# Designing a minibinder for CbiX

The target is the bacterial cobalamin biosynthesis protein CbiX.

Target sequence: MAKLLFLGVHGSADPTNAAMPFIMANGAKQAGHEAQIVLANEAVDLLTGPVAENLVPFGWPPFKEILAETLAAKIPIHV

Starting minibinder: DERERIREAAKEMKKALKKLLGNDFDIDVSYSEDDDDTKIVFIILRAKRPISPSELIKVNEIINDIVAKYISDDDIVVIAIIV

Predicted structure:
């Protein structure tokens, strides 16, 4: 088991890249690792209500569903 | 030695990610230690094109598998960034 930290720097202007730290952290937790997310730069607004509810990354489920999995897995998110 | 294992993990990780993603991504994997002897592996993927969902799933699997193979429960943090 290792500690993985995923740094998110993309915001709502780039929905797919904005979602990637969450997608990867969810996968790391499922693989049996500890995972954490740090949001910086443009990513600091991703957890605001309108953004979290409406962001749809290309080719992925809506961000709110990805985030719900992250929260259910108790993955720490630092801003 | 734990440093040698981490160095091997970084090397294998860069090789595997490069094989998967090819020339459309610049892949940097580096190792450092902070002031508390915490070992840090940085993985930076610089995209020249959008990554597909299937590619990201495989990237995630490669990272997780190599971390599991080479890295103990010691003070190792893996930081991954897609830019």
């Amino acid at each position: 088991m290792a500690k993985l930290l995923f740094l998110g720097v993309h915001g709502s202007a780039d929905p797919t890249n904005a979602a990637m730290p969450f997608i990867m952290a969810n996968g790391a937790k499922q693989a049996g690792h500890e995972a954490q997310i740090v949001l910086a730069n443009e990513a600091v607004d991703l957890l605001t209500g309108p953004v979290a509810e409406n962001l749809v990354p290309f080719g992925w489920p809506p961000f709110k569903e990805i985030l719900a999995e992250t929260l259910a897995a108790k993955i720490p998110i630092h801003v | 030695d734990e440093r040698e294992r981490i160095r091997e993990a970084a090397k294998e990780m860069k090789k595997a990610l490069k094989k998967l993603l090819g020339n459309d991504f610049d892949i940097d994997v580096s190792y450092s230690e902070d002031d508390d002897d915490t070992k840090i592996v940085f993985i930076i993927l610089r995209a020249k094109r959008p990554i597909s969902p299937s590619e990201l799933i495989k990237v995630n699997e490669i990272i997780n598998d190599i971390v599991a193979k080479y890295i103990s429960d010691d003070d190792i943090v893996v930081i991954a960034i897609i830019v």

All structures and outcomes here are computational predictions, not experimental measurements.

## 1. N60R

Problem: N60, in the binder's second helix, rests against the target's M24 and hydrogen-bonds to its backbone. What happens with the longer, positively charged side chain of N60R?

Solution: The design ties with the starting binder in silico, so the start remains the incumbent, the best design so far. R60 bonds to the backbone of target I23 and lies against M24 and G27. Trading one backbone partner for another may be an even exchange.

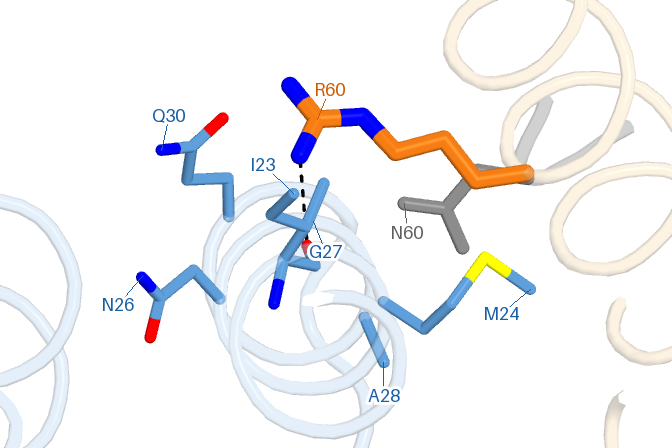
N60R near target I23, M24 and G27, with the old side chain in gray, the new one in orange and target residues in blue. Dashes in these pictures mark polar contacts in a single prediction; a bond that most other predictions lack is treated as absent in the text.

## 2. A47P

Problem: A47 sits in the binder's second strand and has no lasting contact with the target. How does A47P fare?

Solution: It underperforms severely in silico, yielding no reliable model of the complex, and is dropped. Proline restricts the backbone and lacks the amide hydrogen used in strand pairing, so it probably disturbs the binder's own sheet.

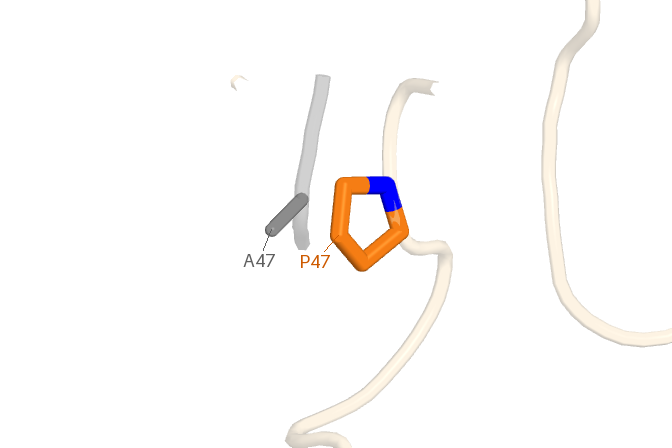
A47P, with no target residue near enough to draw.

## 3. N60I and V77W

Problem: Binder N60 bonds to the backbone of target M24, while V77, in the binder's third strand, only grazes target K3 and L5. What comes of pairing N60I with V77W?

Solution: The pair underperforms in silico and is discarded. I60 contacts target I23, M24 and G27, W77 lies against target K3 and Q36, and binder D74 gains a backbone hydrogen bond to K3. Isoleucine's inability to form a side-chain hydrogen bond may hurt, as may tryptophan's bulk, but the effects cannot be separated.

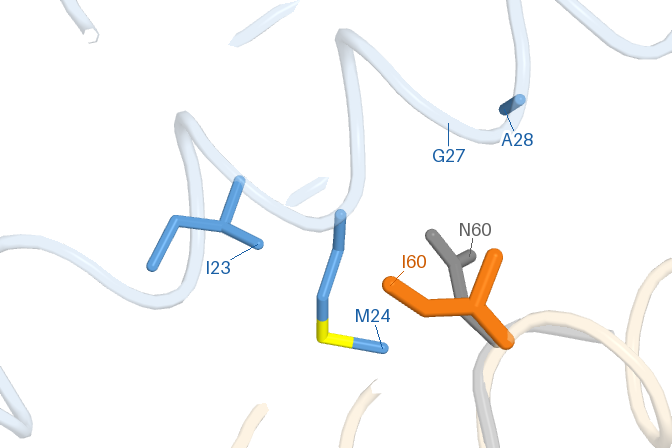
N60I beside target I23, M24, G27 and A28.

## 4. N60R and A80V

Problem: A80, in the binder's third strand, pairs backbones with target L5 and L7 and touches F6. What if A80V accompanies N60R, which replaces the asparagine bonded to target M24?

Solution: In silico, the design is level with the incumbent, and neither mutation is kept. V80 preserves the alanine's contacts, as one might expect when pairing runs through the backbone, and R60 again reaches target I23. Binder D74 gains a backbone bond to target K3, while binder I51 leaves target M20.

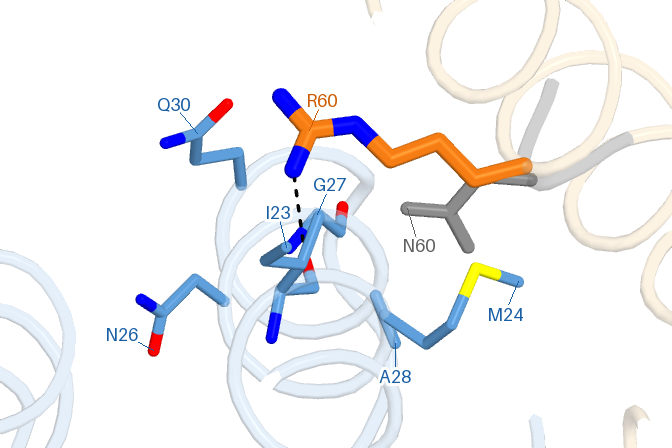
N60R beside target I23, M24 and G27.

## 5. D36E

Problem: D36 lies in a binder loop without steady target contact. Does lengthening it through D36E matter?

Solution: Performance is essentially unchanged in silico, and the incumbent stays. E36 carries the same charge and also makes no lasting contact, which probably explains the tie.

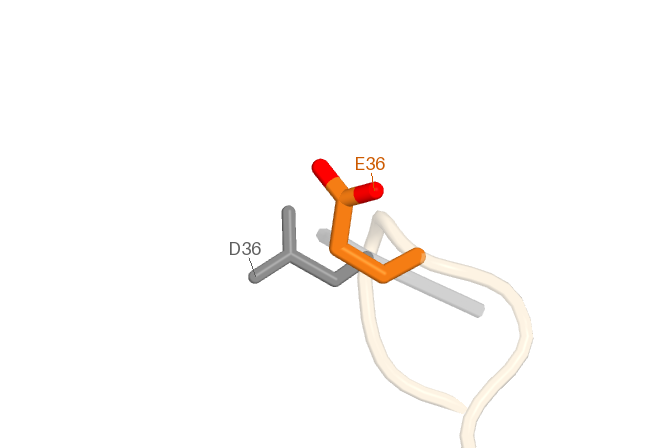
D36E, with no target residue close enough to show.

## 6. I76L

Problem: I76, in the binder's third strand, only brushes target K3. What does I76L do by moving the branch in its side chain?

Solution: This design outperforms the incumbent in silico and replaces it. L76 packs against target K3 and L5, and the strand pairing shifts. Binder V77 now bonds to the backbones of K3 and L5 and touches L4. Binder V78 gives up its L5 bond and L4 contact, and binder I79 leaves the L5 side chain. Leucine, which branches farther from the backbone, seems to favor a better-fitting alignment of the strands.

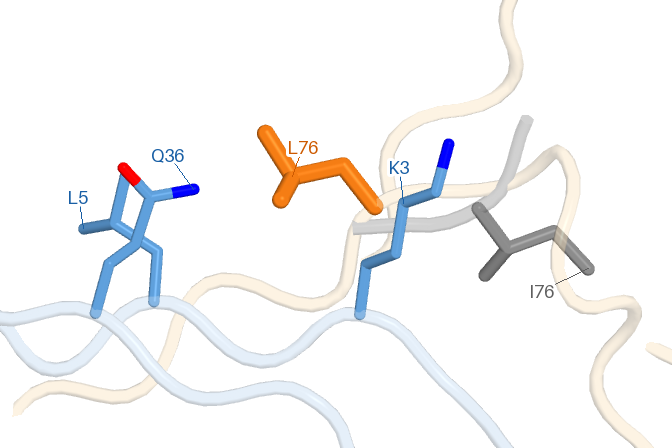
I76L beside target K3, L5 and Q36.

## 7. A47P

Problem: Binder A47 still has no regular target partner. How does A47P behave alongside L76?

Solution: The mutation underperforms in silico and is left out. P47 makes no steady contact either, but binder I57 loses target W60 and binder I71 picks up target A2. A distorted strand may be passing its strain to the interface.

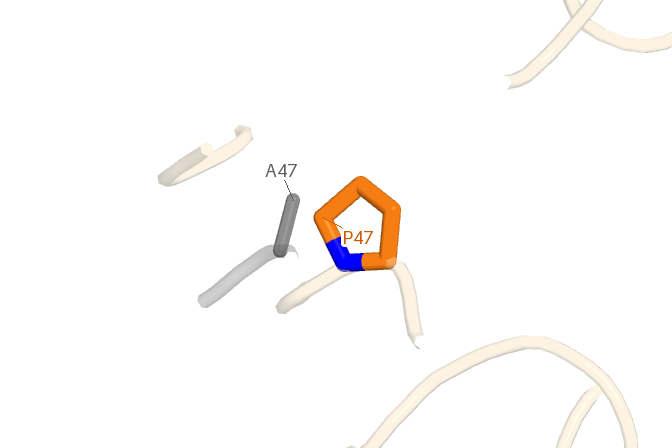
A47P, too far from the target for any of its residues to appear.

## 8. D35E

Problem: D35 is another acidic binder loop residue with no lasting target contact. What follows from D35E?

Solution: The design matches the incumbent in silico and is not adopted. E35 finds no steady partner, so the extra length likely changes little at the interface.

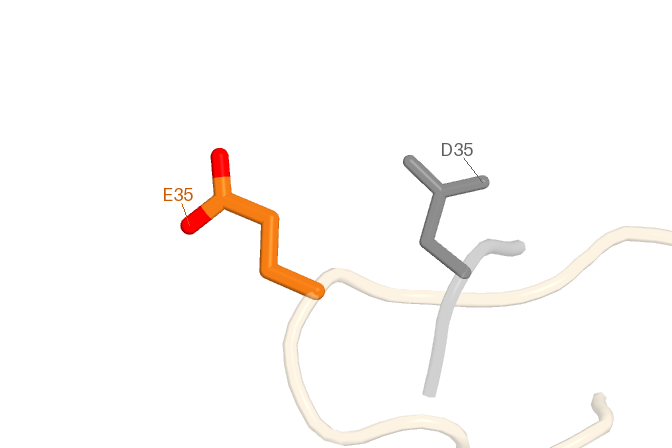
D35E, with the old binder overlaid on the new pose and no target residue in range.

## 9. D73E

Problem: D73, in the loop before the binder's third strand, makes a backbone hydrogen bond to target K3. How does D73E compare?

Solution: The two come out about even in silico, so D73 stays. E73 only skims target M1, A2 and K3. The original bond appears to matter little.

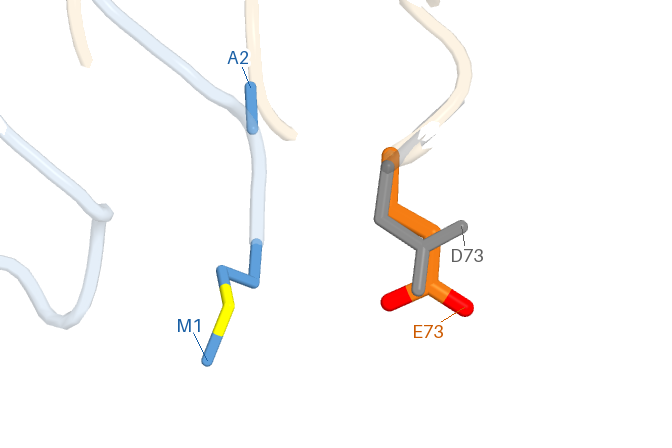
D73E near target M1 and A2.

## 10. N60R

Problem: In the incumbent carrying L76, binder N60 still touches target M24 and bonds to its backbone. What does N60R do in this setting?

Solution: Here it outperforms the incumbent in silico and is carried forward. As before, R60 bonds to the backbone of target I23 and lies along M24 and G27. Binder N64 adds a bond to the G27 backbone, and binder V83 gains a backbone bond to target N17 and contact with M20. Meanwhile, binder L56 loses target I23 and M24, and binder A80 loses target L7.

The same mutation was neutral before I76L. The realigned strand may let arginine's reach support these additional bonds.

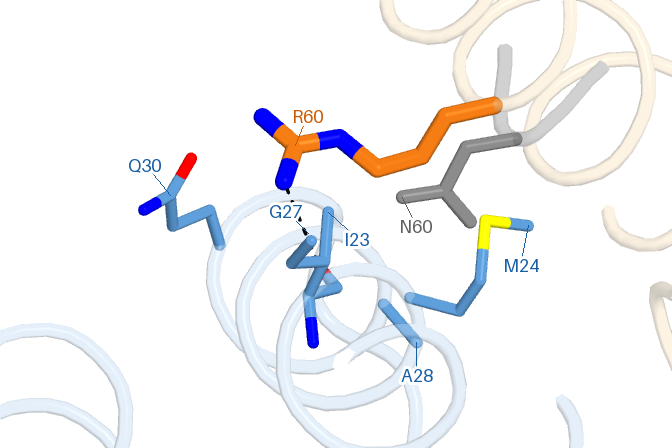
N60R next to target I23, M24, G27 and A28.

## 11. V67A and S72V

Problem: V67, in the binder's second helix, lightly touches target A2, L4 and H33, while binder loop residue S72 has no steady partner. What is the effect of V67A with S72V?

Solution: Together they underperform in silico, and neither is kept. A67 grazes only target L4, and V72 makes no lasting contact. Binder N64 loses its bonds to target G27 and H33 and its contact with A31, and now touches L4. Binder R60 and I63 gain packing on target I23 and M24, respectively. The disruption around N64 is a plausible cause, though either mutation could be responsible.

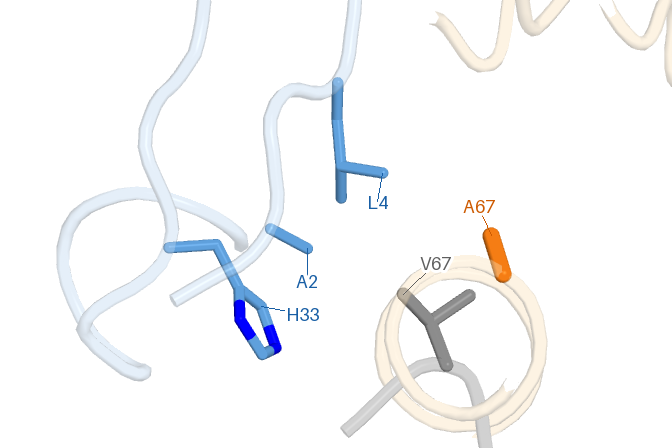
V67A near target A2, L4 and H33.

## 12. L56V

Problem: L56, in the binder's second helix, packs against target M20 and W60. What happens when L56V shortens it?

Solution: The valine design outperforms its parent in silico and becomes the incumbent. V56 touches the same target residues, so the contacts do not explain the gain. A smaller hydrophobic side chain may simply fit more easily.

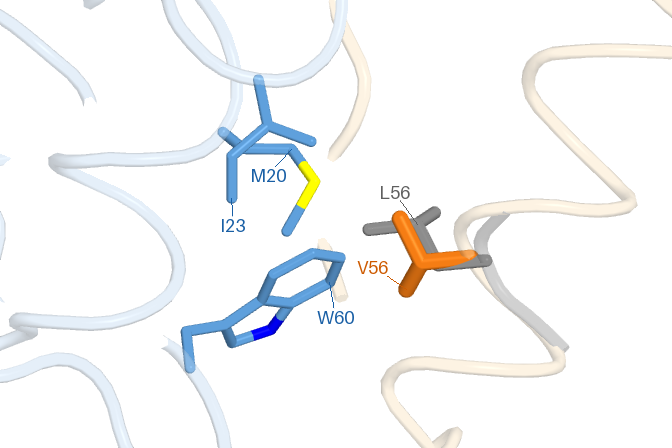
L56V among target M20, I23 and W60.

## 13. S72V and V83L

Problem: Binder S72 has no stable target contact, and the binder's terminal V83 touches target M20 and makes a backbone bond to N17. How do S72V and V83L fare together?

Solution: The combination underperforms in silico and is set aside. L83 keeps the valine's contacts, and V72 brushes target M1 and A2. Binder I71 gains target A2, but binder D73 loses its bond to target K3 and binder L76 loses target L5. This suggests a disturbance where the strand begins. S72V appears in both this design and design 11, but is not isolated in either.

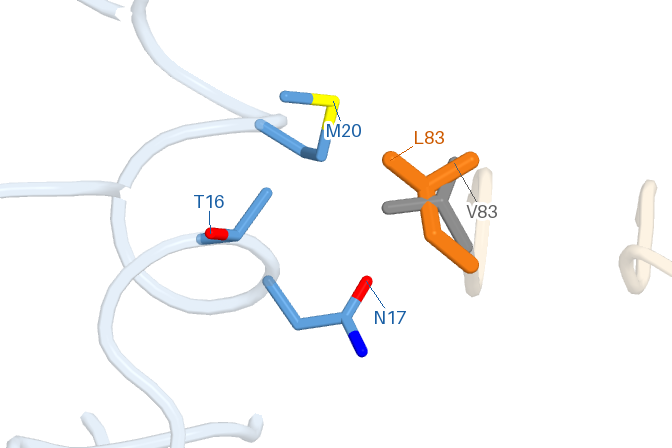
V83L beside target T16, N17 and M20.

## 14. A47P

Problem: The incumbent now carries V56, R60 and L76, and its A47 still lacks a steady target contact. What does A47P do here?

Solution: In silico it underperforms by a wide margin, and alanine stays. P47 has no lasting partner, yet binder L76 loses target K3 and L5. Backbone bonding to K3 disappears from binder D73 and appears at D74 and V78, while binder I71 gains target A2. Proline probably deforms the sheet that positions the binder's third strand.

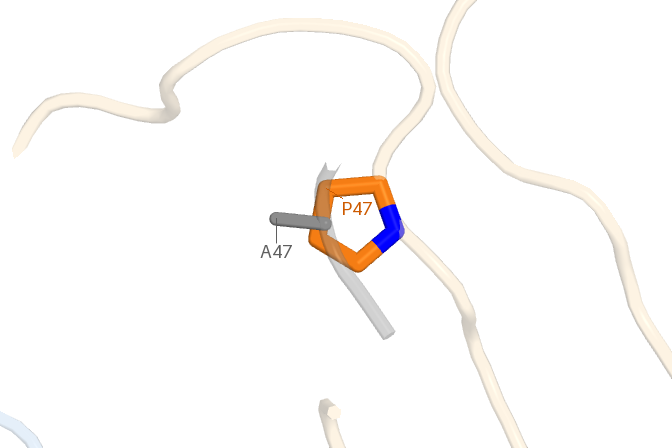
A47P, with no target residue within drawing distance.

## 15. I57L

Problem: I57, in the binder's second helix, leans on target W60. Does I57L make a difference?

Solution: The design keeps pace with the incumbent in silico and is not taken up. L57 also contacts target W60, whose broad ring seems to accept either hydrophobic shape.

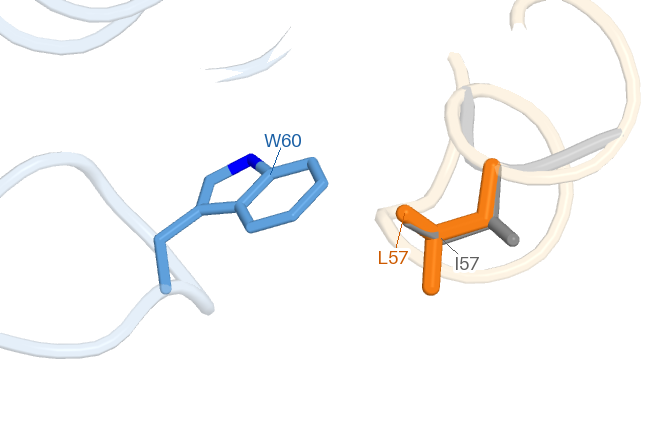
I57L beside target W60.

## 16. R60H

Problem: Binder R60 bonds to the backbone of target I23 and lies across M24 and G27. What results from putting a ring there with R60H?

Solution: The design underperforms sharply in silico, so arginine remains. H60 contacts target F6, M24, G27 and A28 and bonds to the backbones of M24 and A28. However, binder N64 loses its bond to G27 and its packing on A28 and A31. The rigid ring may wedge against the target and displace its neighbor, at a cost its own contacts cannot repay.

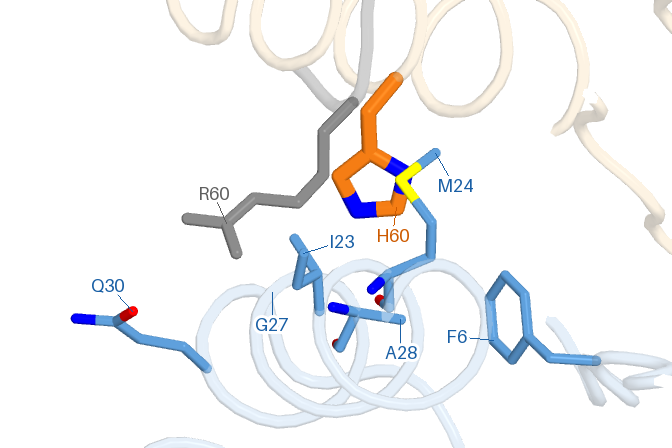
R60H among target F6, I23, M24, G27 and A28.

## 17. I63V and A68G

Problem: In the binder's second helix, I63 just reaches target M24 and A68 just reaches target H33. What comes of trimming both with I63V and A68G?

Solution: The pair outperforms the incumbent in silico and is kept. V63 has no steady target contact, G68 still grazes target H33, and binder I82 loses target H10. These changes do not account for the gain, and neither mutation can be credited alone.

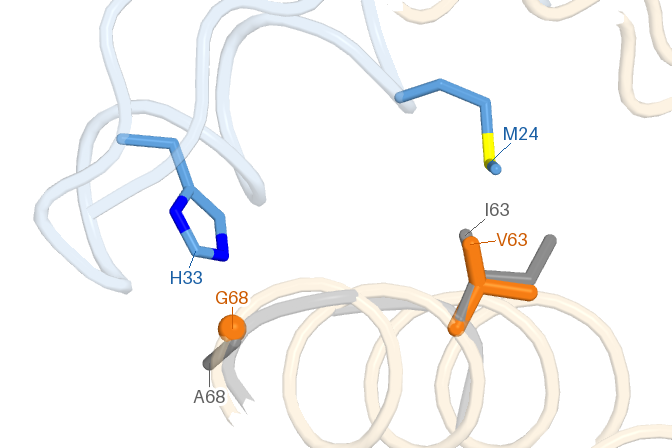
I63V and A68G near target M24 and H33.

## What the predictions favor

Design 17 is the best overall. It carries L56V, R60 in place of N60, I63V, A68G and I76L, has a confidently predicted interface, and far outperforms the start in silico.

Final sequence: DERERIREAAKEMKKALKKLLGNDFDIDVSYSEDDDDTKIVFIILRAKRPISPSEVIKVREIVNDIVGKYISDDDLVVIAIIV

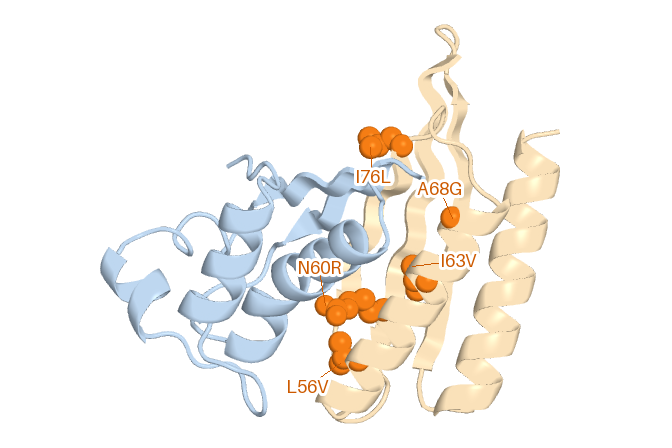
The final complex, with the target in pale blue, the binder in pale orange and side chains that differ from the start as orange spheres.

The predictions favor a hydrophobic binder strand paired with the target's K3, L5 and L7. Binder V77 and I79 supply the backbone bonds, leucine at 76 covers target K3 and L5, and V78 also touches L5. Farther along, binder I81 covers target M20 and M24, while V83 meets N17 and M20.

On the binder's second helix, P53, V56 and I57 gather around target W60, with valine preferred over leucine at 56 and either isoleucine or leucine tolerated at 57. Once L76 is present, position 60 favors a long, flexible arginine that reaches the backbone of target I23. Binder N64 provides a compact polar side chain bonded to the backbone of target G27 and packed against A28, A31 and H33. Smaller residues at binder 63 and 68 are favored as a pair.

The predictions argue against proline at binder 47, histidine at 60, and the tested combinations containing S72V or N60I with V77W. They also caution against changes that pull binder N64 or L76 off their partners. Swapping aspartate for glutamate at binder 35, 36 or 73 offers no predicted benefit.